The target was a FIST domain-containing protein from Halobacteria, possibly a single domain of it. The site combined helices, strands and loops, with exposed methionines and phenylalanines, a few basic side chains and many acidic ones.

Target sequence: MSADKRAEFLAGERTDDVALFLADSFVSNESIADYGESVPGGTLLIVSGDTGRSVFQKATGMEAMGFAKQAMGTEGDIAADLSAADCPEGDHDVEFIFAFAEEQNEEVGGLYGEGDVIHAYAYCACGTAFSHKWVAGER

The starting binder was an antibody Fv: VH: EVQLVESGGGLVQPGGSLRLSCAASGFTLSRSHMNWVRQAPGKGLEWVSWIGGVLGNTYYADSVKGRFTISRDNAKNSLSLQMNSLRDEDTAVYYCARASHIDNTLAIDVWGQGTTVTVSS VL: DIQMTQSPSSVSASVGDRVTITCRASQGINNFLAWYQQKPGKAPKFLIYAASNLQSGVPSRFSGSGSGTDFTLTISSLQPEDFATYYCLQSDGLRDTFGGGTKVEIK

Structure prediction before any mutation:
Amino acid sequence: MSADKRAEFLAGERTDDVALFLADSFVSNESIADYGESVPGGTLLIVSGDTGRSVFQKATGMEAMGFAKQAMGTEGDIAADLSAADCPEGDHDVEFIFAFAEEQNEEVGGLYGEGDVIHAYAYCACGTAFSHKWVAGER
Amino acid sequence: EVQLVESGGGLVQPGGSLRLSCAASGFTLSRSHMNWVRQAPGKGLEWVSWIGGVLGNTYYADSVKGRFTISRDNAKNSLSLQMNSLRDEDTAVYYCARASHIDNTLAIDVWGQGTTVTVSS
Amino acid sequence: DIQMTQSPSSVSASVGDRVTITCRASQGINNFLAWYQQKPGKAPKFLIYAASNLQSGVPSRFSGSGSGTDFTLTISSLQPEDFATYYCLQSDGLRDTFGGGTKVEIK
């Protein structure tokens, strides 16, 4: 069921949804578990943008756009299944991942001209925020 | 072919209300970071408000907070600015503007032509 | 809020001149700075994103530099169509802020 939602999101088929991964070591809040499913290492949510914004703020204490802006400044590797990431500062545990799909923008071109773009942002236990982007359906 | 067209400007008395609209074509407005920016006569550009794309979160300049409300209508692919308790200093050309994620930044990449609001007794 | 101090407020220049415009942020904004050109009665035009990257279709005589707090827009050889007002915009904070603008006038 939720593997279908994740696959649909990553394919660009859930354009009004966002993805949120919360590591087990980071969150044990029962109310967050109501929105997602257990995956290896944590909980993955594929939910509407409004719900995702609320859950993200409740779980992290951060505003989602503020976090995204912080993470944009550093590129890193975030797993295509959105359940793991490699901290660019070392072998550290990733605490959460937030992702959304941006509509194709042919006027910008390049990656953005090839299809919808998944923007993924991760936060490491060491405090490092980083980003990874790719064309939906191409990983 | 990406376009933004503002409407709803006009003359209004201080304390009055006005609703601006912005029709978008060539992209899905509800998935884009959208802005209102204004420019008083002979003055510079002033950012007024934005609404986040899929997230739908909103922010306002201090000068308009509590009086202006940014919103959108997904069915009409349009952005709105409800302006209440208008003051003389709200007189300006109001621009609708889209911001896009470009590499490692978020930048306004598309502007409308503007609609004029005049607040005068 | 992050204040953007743009200078000069105006400059008189001749065709062929090199023009330099600066913006200073009240705190570090990385490279979250864009430049816009505006002619009278027209909407602003997008020139530069991420402090230094030219938008498609912008002539190569335009260049941007800087990071952190100090940013510069340079027009290497001013052309008649470049007489306009230029604005910087920071987008690092949750609220965006424009610089005060620089009017480039014909001498």

Nothing was measured in a lab: the structures were predicted, and each effect was judged from the computed interface. Residues are numbered sequentially along each chain, not by an antibody scheme. Each round was compared with the reference, meaning the best design up to that point.

## Round 1: heavy-chain Ile102Tyr

Ile102Tyr, in CDR-H3, had a negative predicted effect. The isoleucine had rested against target Val108, a natural pairing of two aliphatic side chains. The tyrosine variant could not be placed reliably, so poor accommodation of the larger ring was only a possible explanation.

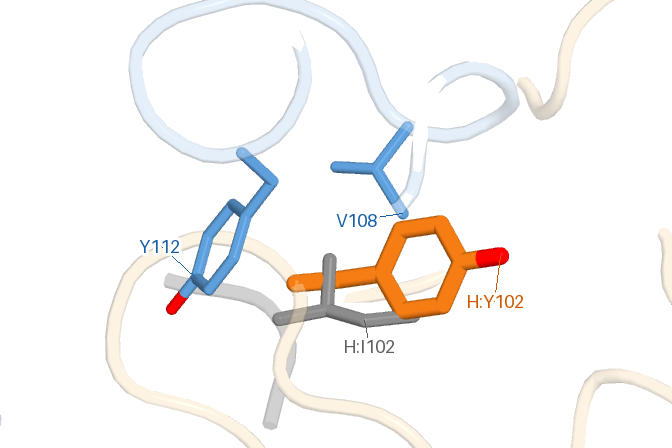
Heavy-chain Ile102Tyr, with the old side chain in gray, the new one in orange, and target Val108 and Tyr112 in blue. The close-ups each come from a single predicted structure, whose polar contacts are dashed; the description keeps to bonds found in a majority of the models.

## Round 2: heavy-chain His101Arg

For His101Arg, next door in CDR-H3, the predicted effect was negative. Histidine had contacted target Met72, Phe100 and His119 and hydrogen-bonded to target Glu102 through both backbone and side chain. The variant's pose was uncertain, but a long, flexible arginine plausibly fitted this spot less well than a compact ring.

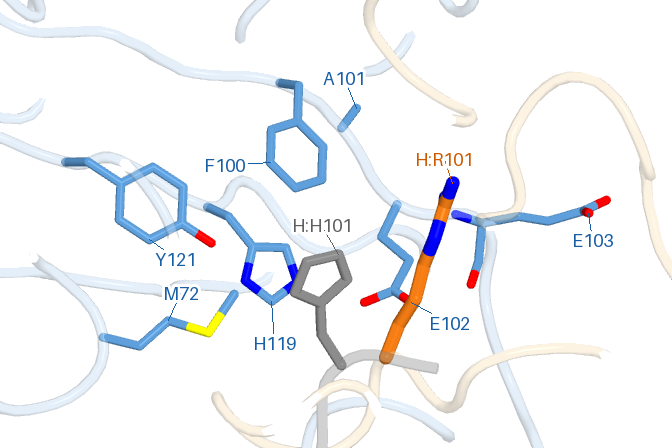
Heavy-chain His101Arg, laid onto the earlier design's pose, near target Met72, Phe100, Glu102 and His119.

## Round 3: heavy-chain Thr28Asn

The predicted effect of Thr28Asn in CDR-H1 was negative. Threonine had used its backbone and its hydroxyl to hydrogen-bond with target Glu103. Asparagine can also donate hydrogen bonds, but its different reach may have suited that glutamate less well. No dependable structure emerged to check this.

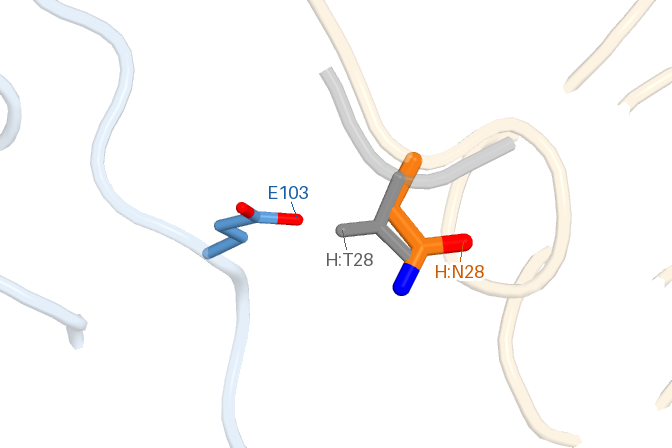
Heavy-chain Thr28Asn beside target Glu103.

## Round 4: heavy-chain Leu55Ile

Leu55Ile, in CDR-H2, gave a negative predicted effect. Leucine had nestled among target Arg53, Ala64, Met65 and Phe98, with its backbone hydrogen-bonded to Arg53. Isoleucine is similarly hydrophobic but branches closer to the backbone, which pointed to shape as the problem, although the variant's placement was unresolved. The starting design remained the reference.

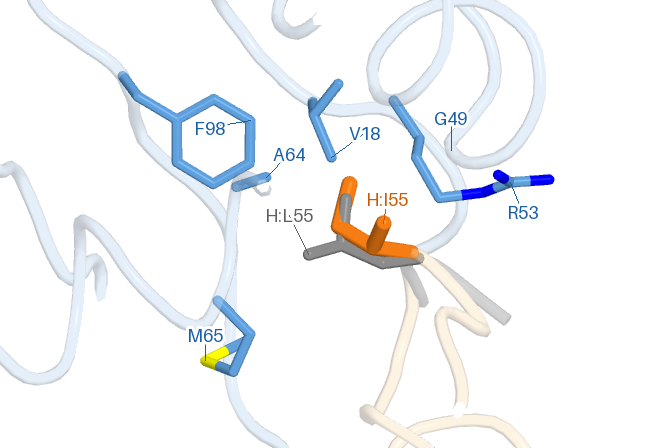
Heavy-chain Leu55Ile among target Arg53, Ala64, Met65 and Phe98.

## Round 5: light-chain Gly93Ser

Gly93Ser, in CDR-L3, had a positive predicted effect and was carried forward. Both residues made the same backbone hydrogen bond to target Lys69. Elsewhere, light-chain Leu94 gained contact with target Met65, while heavy-chain Asp109 came close to target Glu107, a potentially repulsive pairing. Serine is less flexible than glycine and may have steadied the loop in a shape that brought the leucine onto the methionine.

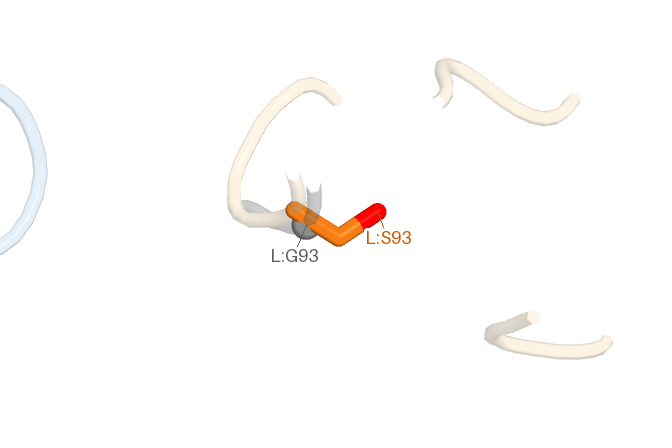
Light-chain Gly93Ser, with no target residue close enough to be drawn.

## Round 6: heavy-chain His101Arg

His101Arg was tried on the updated reference, and its predicted effect was strongly negative. Histidine had held the same contacts as before, including the hydrogen bonds to target Glu102, and arginine again yielded no trustworthy pose. A positive charge apparently could not stand in for the ring's fit, even on an acidic target.

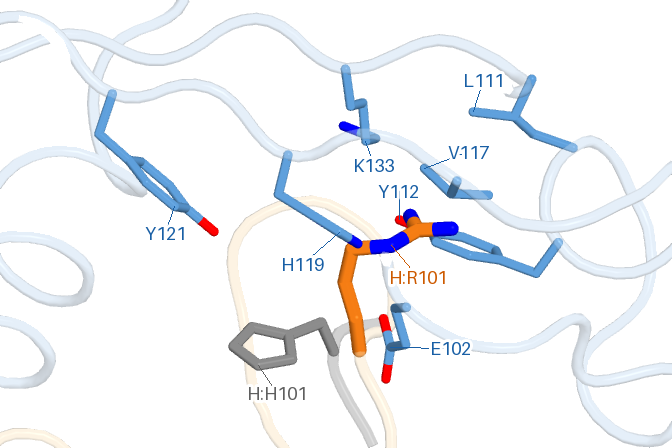
Heavy-chain His101Arg, laid onto the earlier design's pose, near target Glu102, Tyr112, His119 and Tyr121.

## Round 7: heavy-chain Phe27Asn

A large negative predicted effect followed Phe27Asn in CDR-H1. Phenylalanine had only grazed target Glu103, and the variant could not be positioned with confidence, so direct contacts did not explain the result. An aromatic residue here commonly supports the fold of CDR-H1, and a small polar replacement may have unsettled the loop.

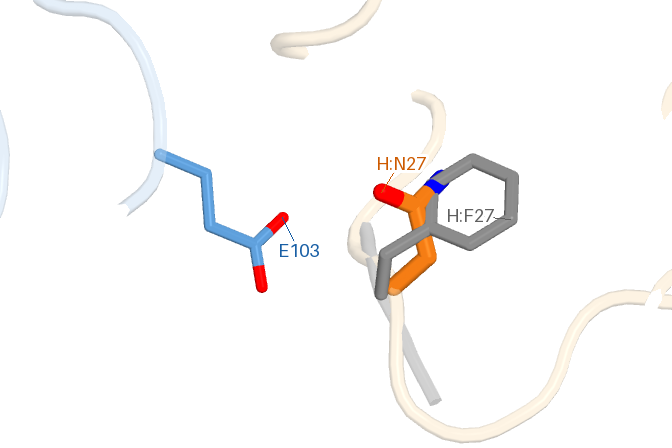
Heavy-chain Phe27Asn near target Glu103.

## Round 8: light-chain Phe32Arg

With Phe32Arg in CDR-L1, the predicted effect was positive, and the variant became the reference. Phenylalanine had leaned on target Met72, whereas arginine hydrogen-bonded to the backbone of target Lys69. The close approach between heavy-chain Asp109 and target Glu107 also disappeared. Arginine is well suited to reaching backbone carbonyls, and the new bond, perhaps helped by reduced repulsion, seemed to outweigh the lost hydrophobic contact.

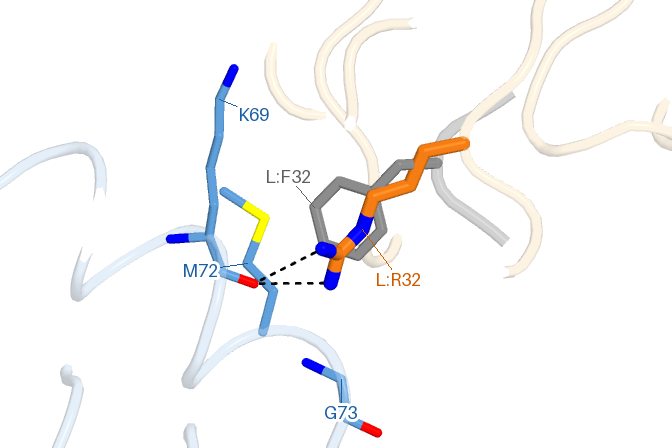
Light-chain Phe32Arg beside target Lys69, Met72 and Gly73.

## Round 9: heavy-chain Leu106Ile

Leu106Ile, in CDR-H3, produced a large positive predicted effect and was kept. Leucine had merely brushed target Lys69, while isoleucine settled against target Met72. Moving the branch probably presented a better hydrophobic surface to that methionine.

Other contacts shifted too. Heavy-chain Tyr59 took over from heavy-chain Asn57 in hydrogen-bonding to target Glu63, Asn57 lost contact with target Arg53, and heavy-chain His101 lost its side-chain bond to target Glu102. The gain therefore could not be assigned to the methionine contact alone.

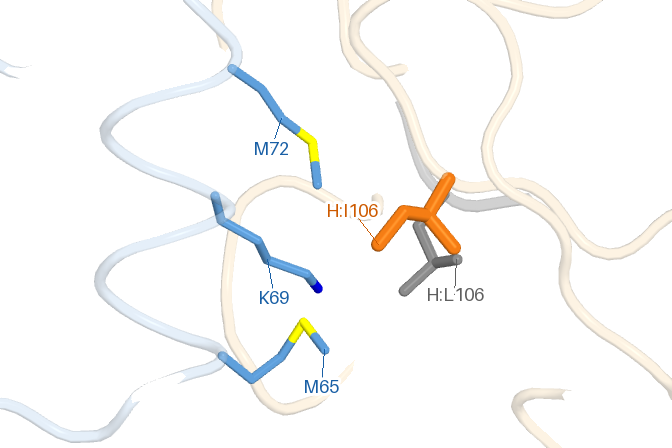
Heavy-chain Leu106Ile near target Met65, Lys69 and Met72.

## Round 10: heavy-chain Arg31His

The predicted effect of Arg31His in CDR-H1 was strongly negative. Arginine had formed a salt bridge with target Asp116 and lain against target Thr15 and Glu103. Histidine kept the Thr15 contact and hydrogen-bonded to that residue's backbone and to target Asp16. Heavy-chain His101 also picked up contact with target Met72 and regained its side-chain bond to target Glu102. These additions apparently could not replace arginine's charge and reach.

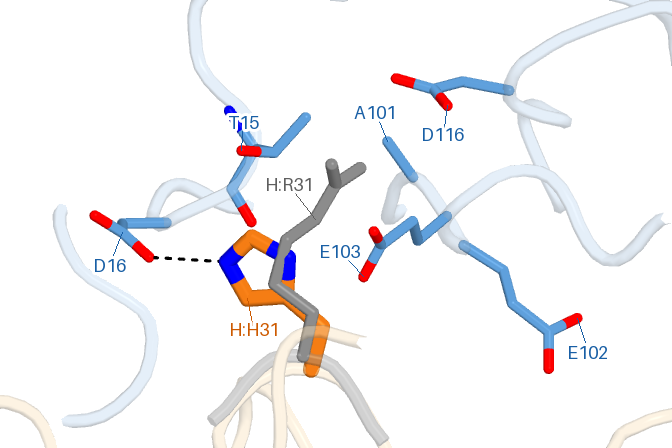
Heavy-chain Arg31His among target Thr15, Asp16, Glu103 and Asp116.

## Round 11: heavy-chain Trp50Phe

Trp50Phe, in CDR-H2, had an essentially neutral predicted effect, so the reference kept tryptophan. Phenylalanine made fuller contact with target Met65, which tryptophan had only skimmed in the reference, and heavy-chain Arg31 gained a hydrogen bond to the backbone of target Ala101. Despite those differences, either aromatic ring seemed adequate.

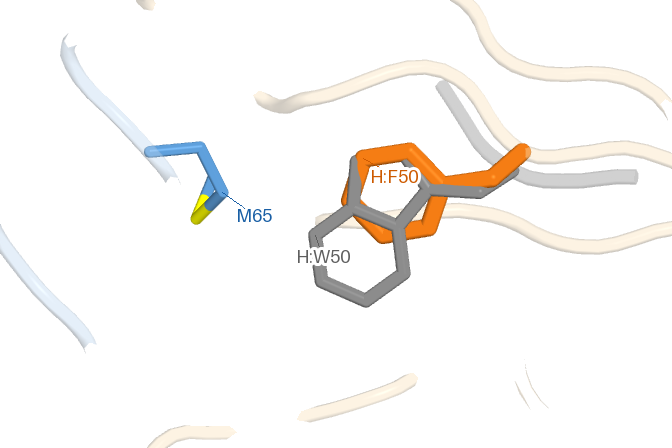
Heavy-chain Trp50Phe beside target Met65.

## Round 12: heavy-chain Ile102Leu

For Ile102Leu in CDR-H3, the predicted effect was strongly negative. Both side chains rested on target Val108, so the contacts offered no explanation. Since tyrosine had also fared worse, isoleucine's beta-branched shape may have mattered for local fit or loop conformation.

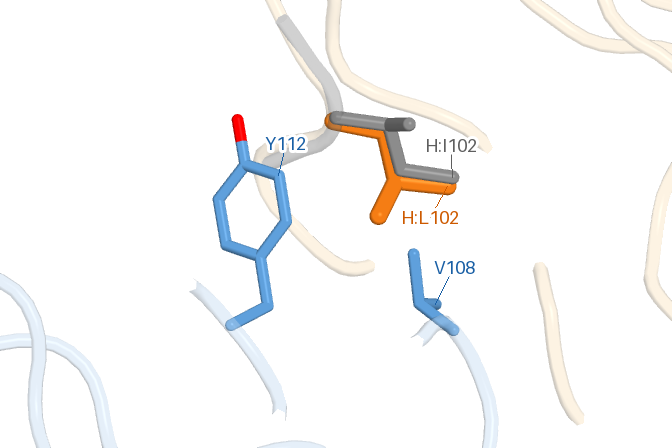
Heavy-chain Ile102Leu near target Val108 and Tyr112.

## Round 13: heavy-chain Leu55Tyr

Leu55Tyr, in CDR-H2, had a large negative predicted effect. In this reference, leucine contacted target Arg53 and Phe98 and made its backbone bond to Arg53. Tyrosine retained all of that and also reached target Ala64, Met65 and Phe100. Heavy-chain Val54 and Asn57 gained contacts with target Val18 and Arg53, respectively, and heavy-chain Arg31 bonded to the backbone of target Ala101.

The added contacts did not account for the outcome. Taken with the isoleucine result, it suggested a patch that suited leucine's particular size and branching.

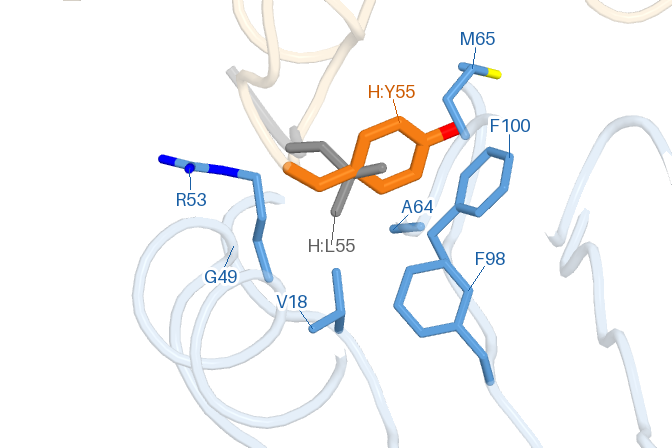
Heavy-chain Leu55Tyr among target Arg53, Ala64, Met65, Phe98 and Phe100.

## Round 14: heavy-chain Thr28Tyr

Thr28Tyr, in CDR-H1, came out with a strongly negative predicted effect. Tyrosine preserved the backbone hydrogen bond to target Glu103 but replaced threonine's side-chain bond with simple packing. A new salt bridge from heavy-chain Arg31 to that glutamate did not compensate. Together with the asparagine result, this suggested that Glu103 was best met by a hydroxyl close to the backbone.

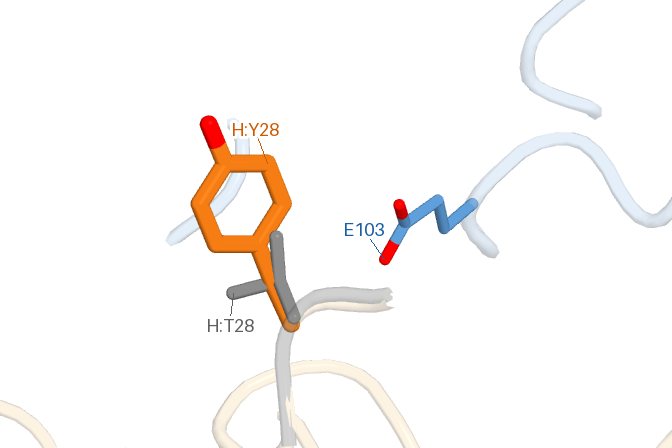
Heavy-chain Thr28Tyr beside target Glu103.

## The final reference and what the target favored

The best design combined light-chain Gly93Ser + Phe32Arg with heavy-chain Leu106Ile. It ranked far above the start, and its interface was predicted with confidence.

Final sequence: VH: EVQLVESGGGLVQPGGSLRLSCAASGFTLSRSHMNWVRQAPGKGLEWVSWIGGVLGNTYYADSVKGRFTISRDNAKNSLSLQMNSLRDEDTAVYYCARASHIDNTIAIDVWGQGTTVTVSS VL: DIQMTQSPSSVSASVGDRVTITCRASQGINNRLAWYQQKPGKAPKFLIYAASNLQSGVPSRFSGSGSGTDFTLTISSLQPEDFATYYCLQSDSLRDTFGGGTKVEIK

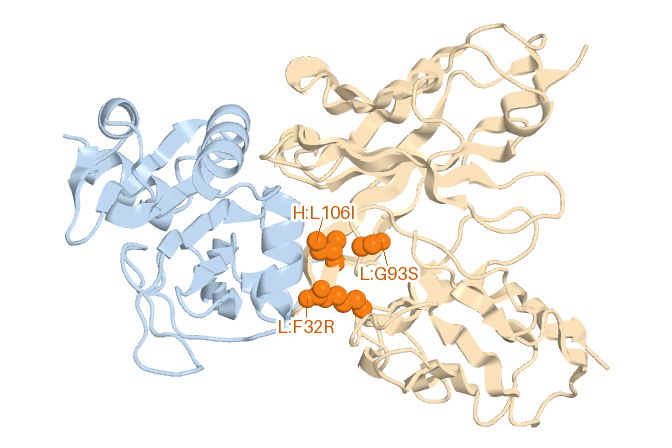
The whole final complex, with the target in pale blue, the binder in pale orange and the side chains that differ from the start as orange spheres.

On the target's acidic loops, the predictions favored well-placed polar partners: the short hydroxyl of heavy-chain Thr28 for Glu103, and the long, charged heavy-chain Arg31 for Asp116. Elsewhere they favored specific shapes, with heavy-chain His101 against target Phe100, Glu102 and His119, heavy-chain Ile102 on target Val108, and heavy-chain Leu55 against target Arg53 and Phe98.

Along the target helix bearing Met65, Lys69 and Met72, they preferred aliphatic contacts for the methionines, supplied by light-chain Leu94 and heavy-chain Ile106. The lysine was met by hydrogen bonds from light-chain Arg32, Ser91 and Ser93 and a salt bridge from light-chain Asp96, although light-chain positions 91, 94 and 96 were never varied.

Heavy-chain position 50 accepted either aromatic tried. The predictions argued against tyrosine at heavy-chain positions 28, 55 and 102, asparagine at 27 or 28, histidine at 31 and arginine at 101. They also gave no support for treating leucine and isoleucine as interchangeable, or for choosing a substitution simply because it added contacts.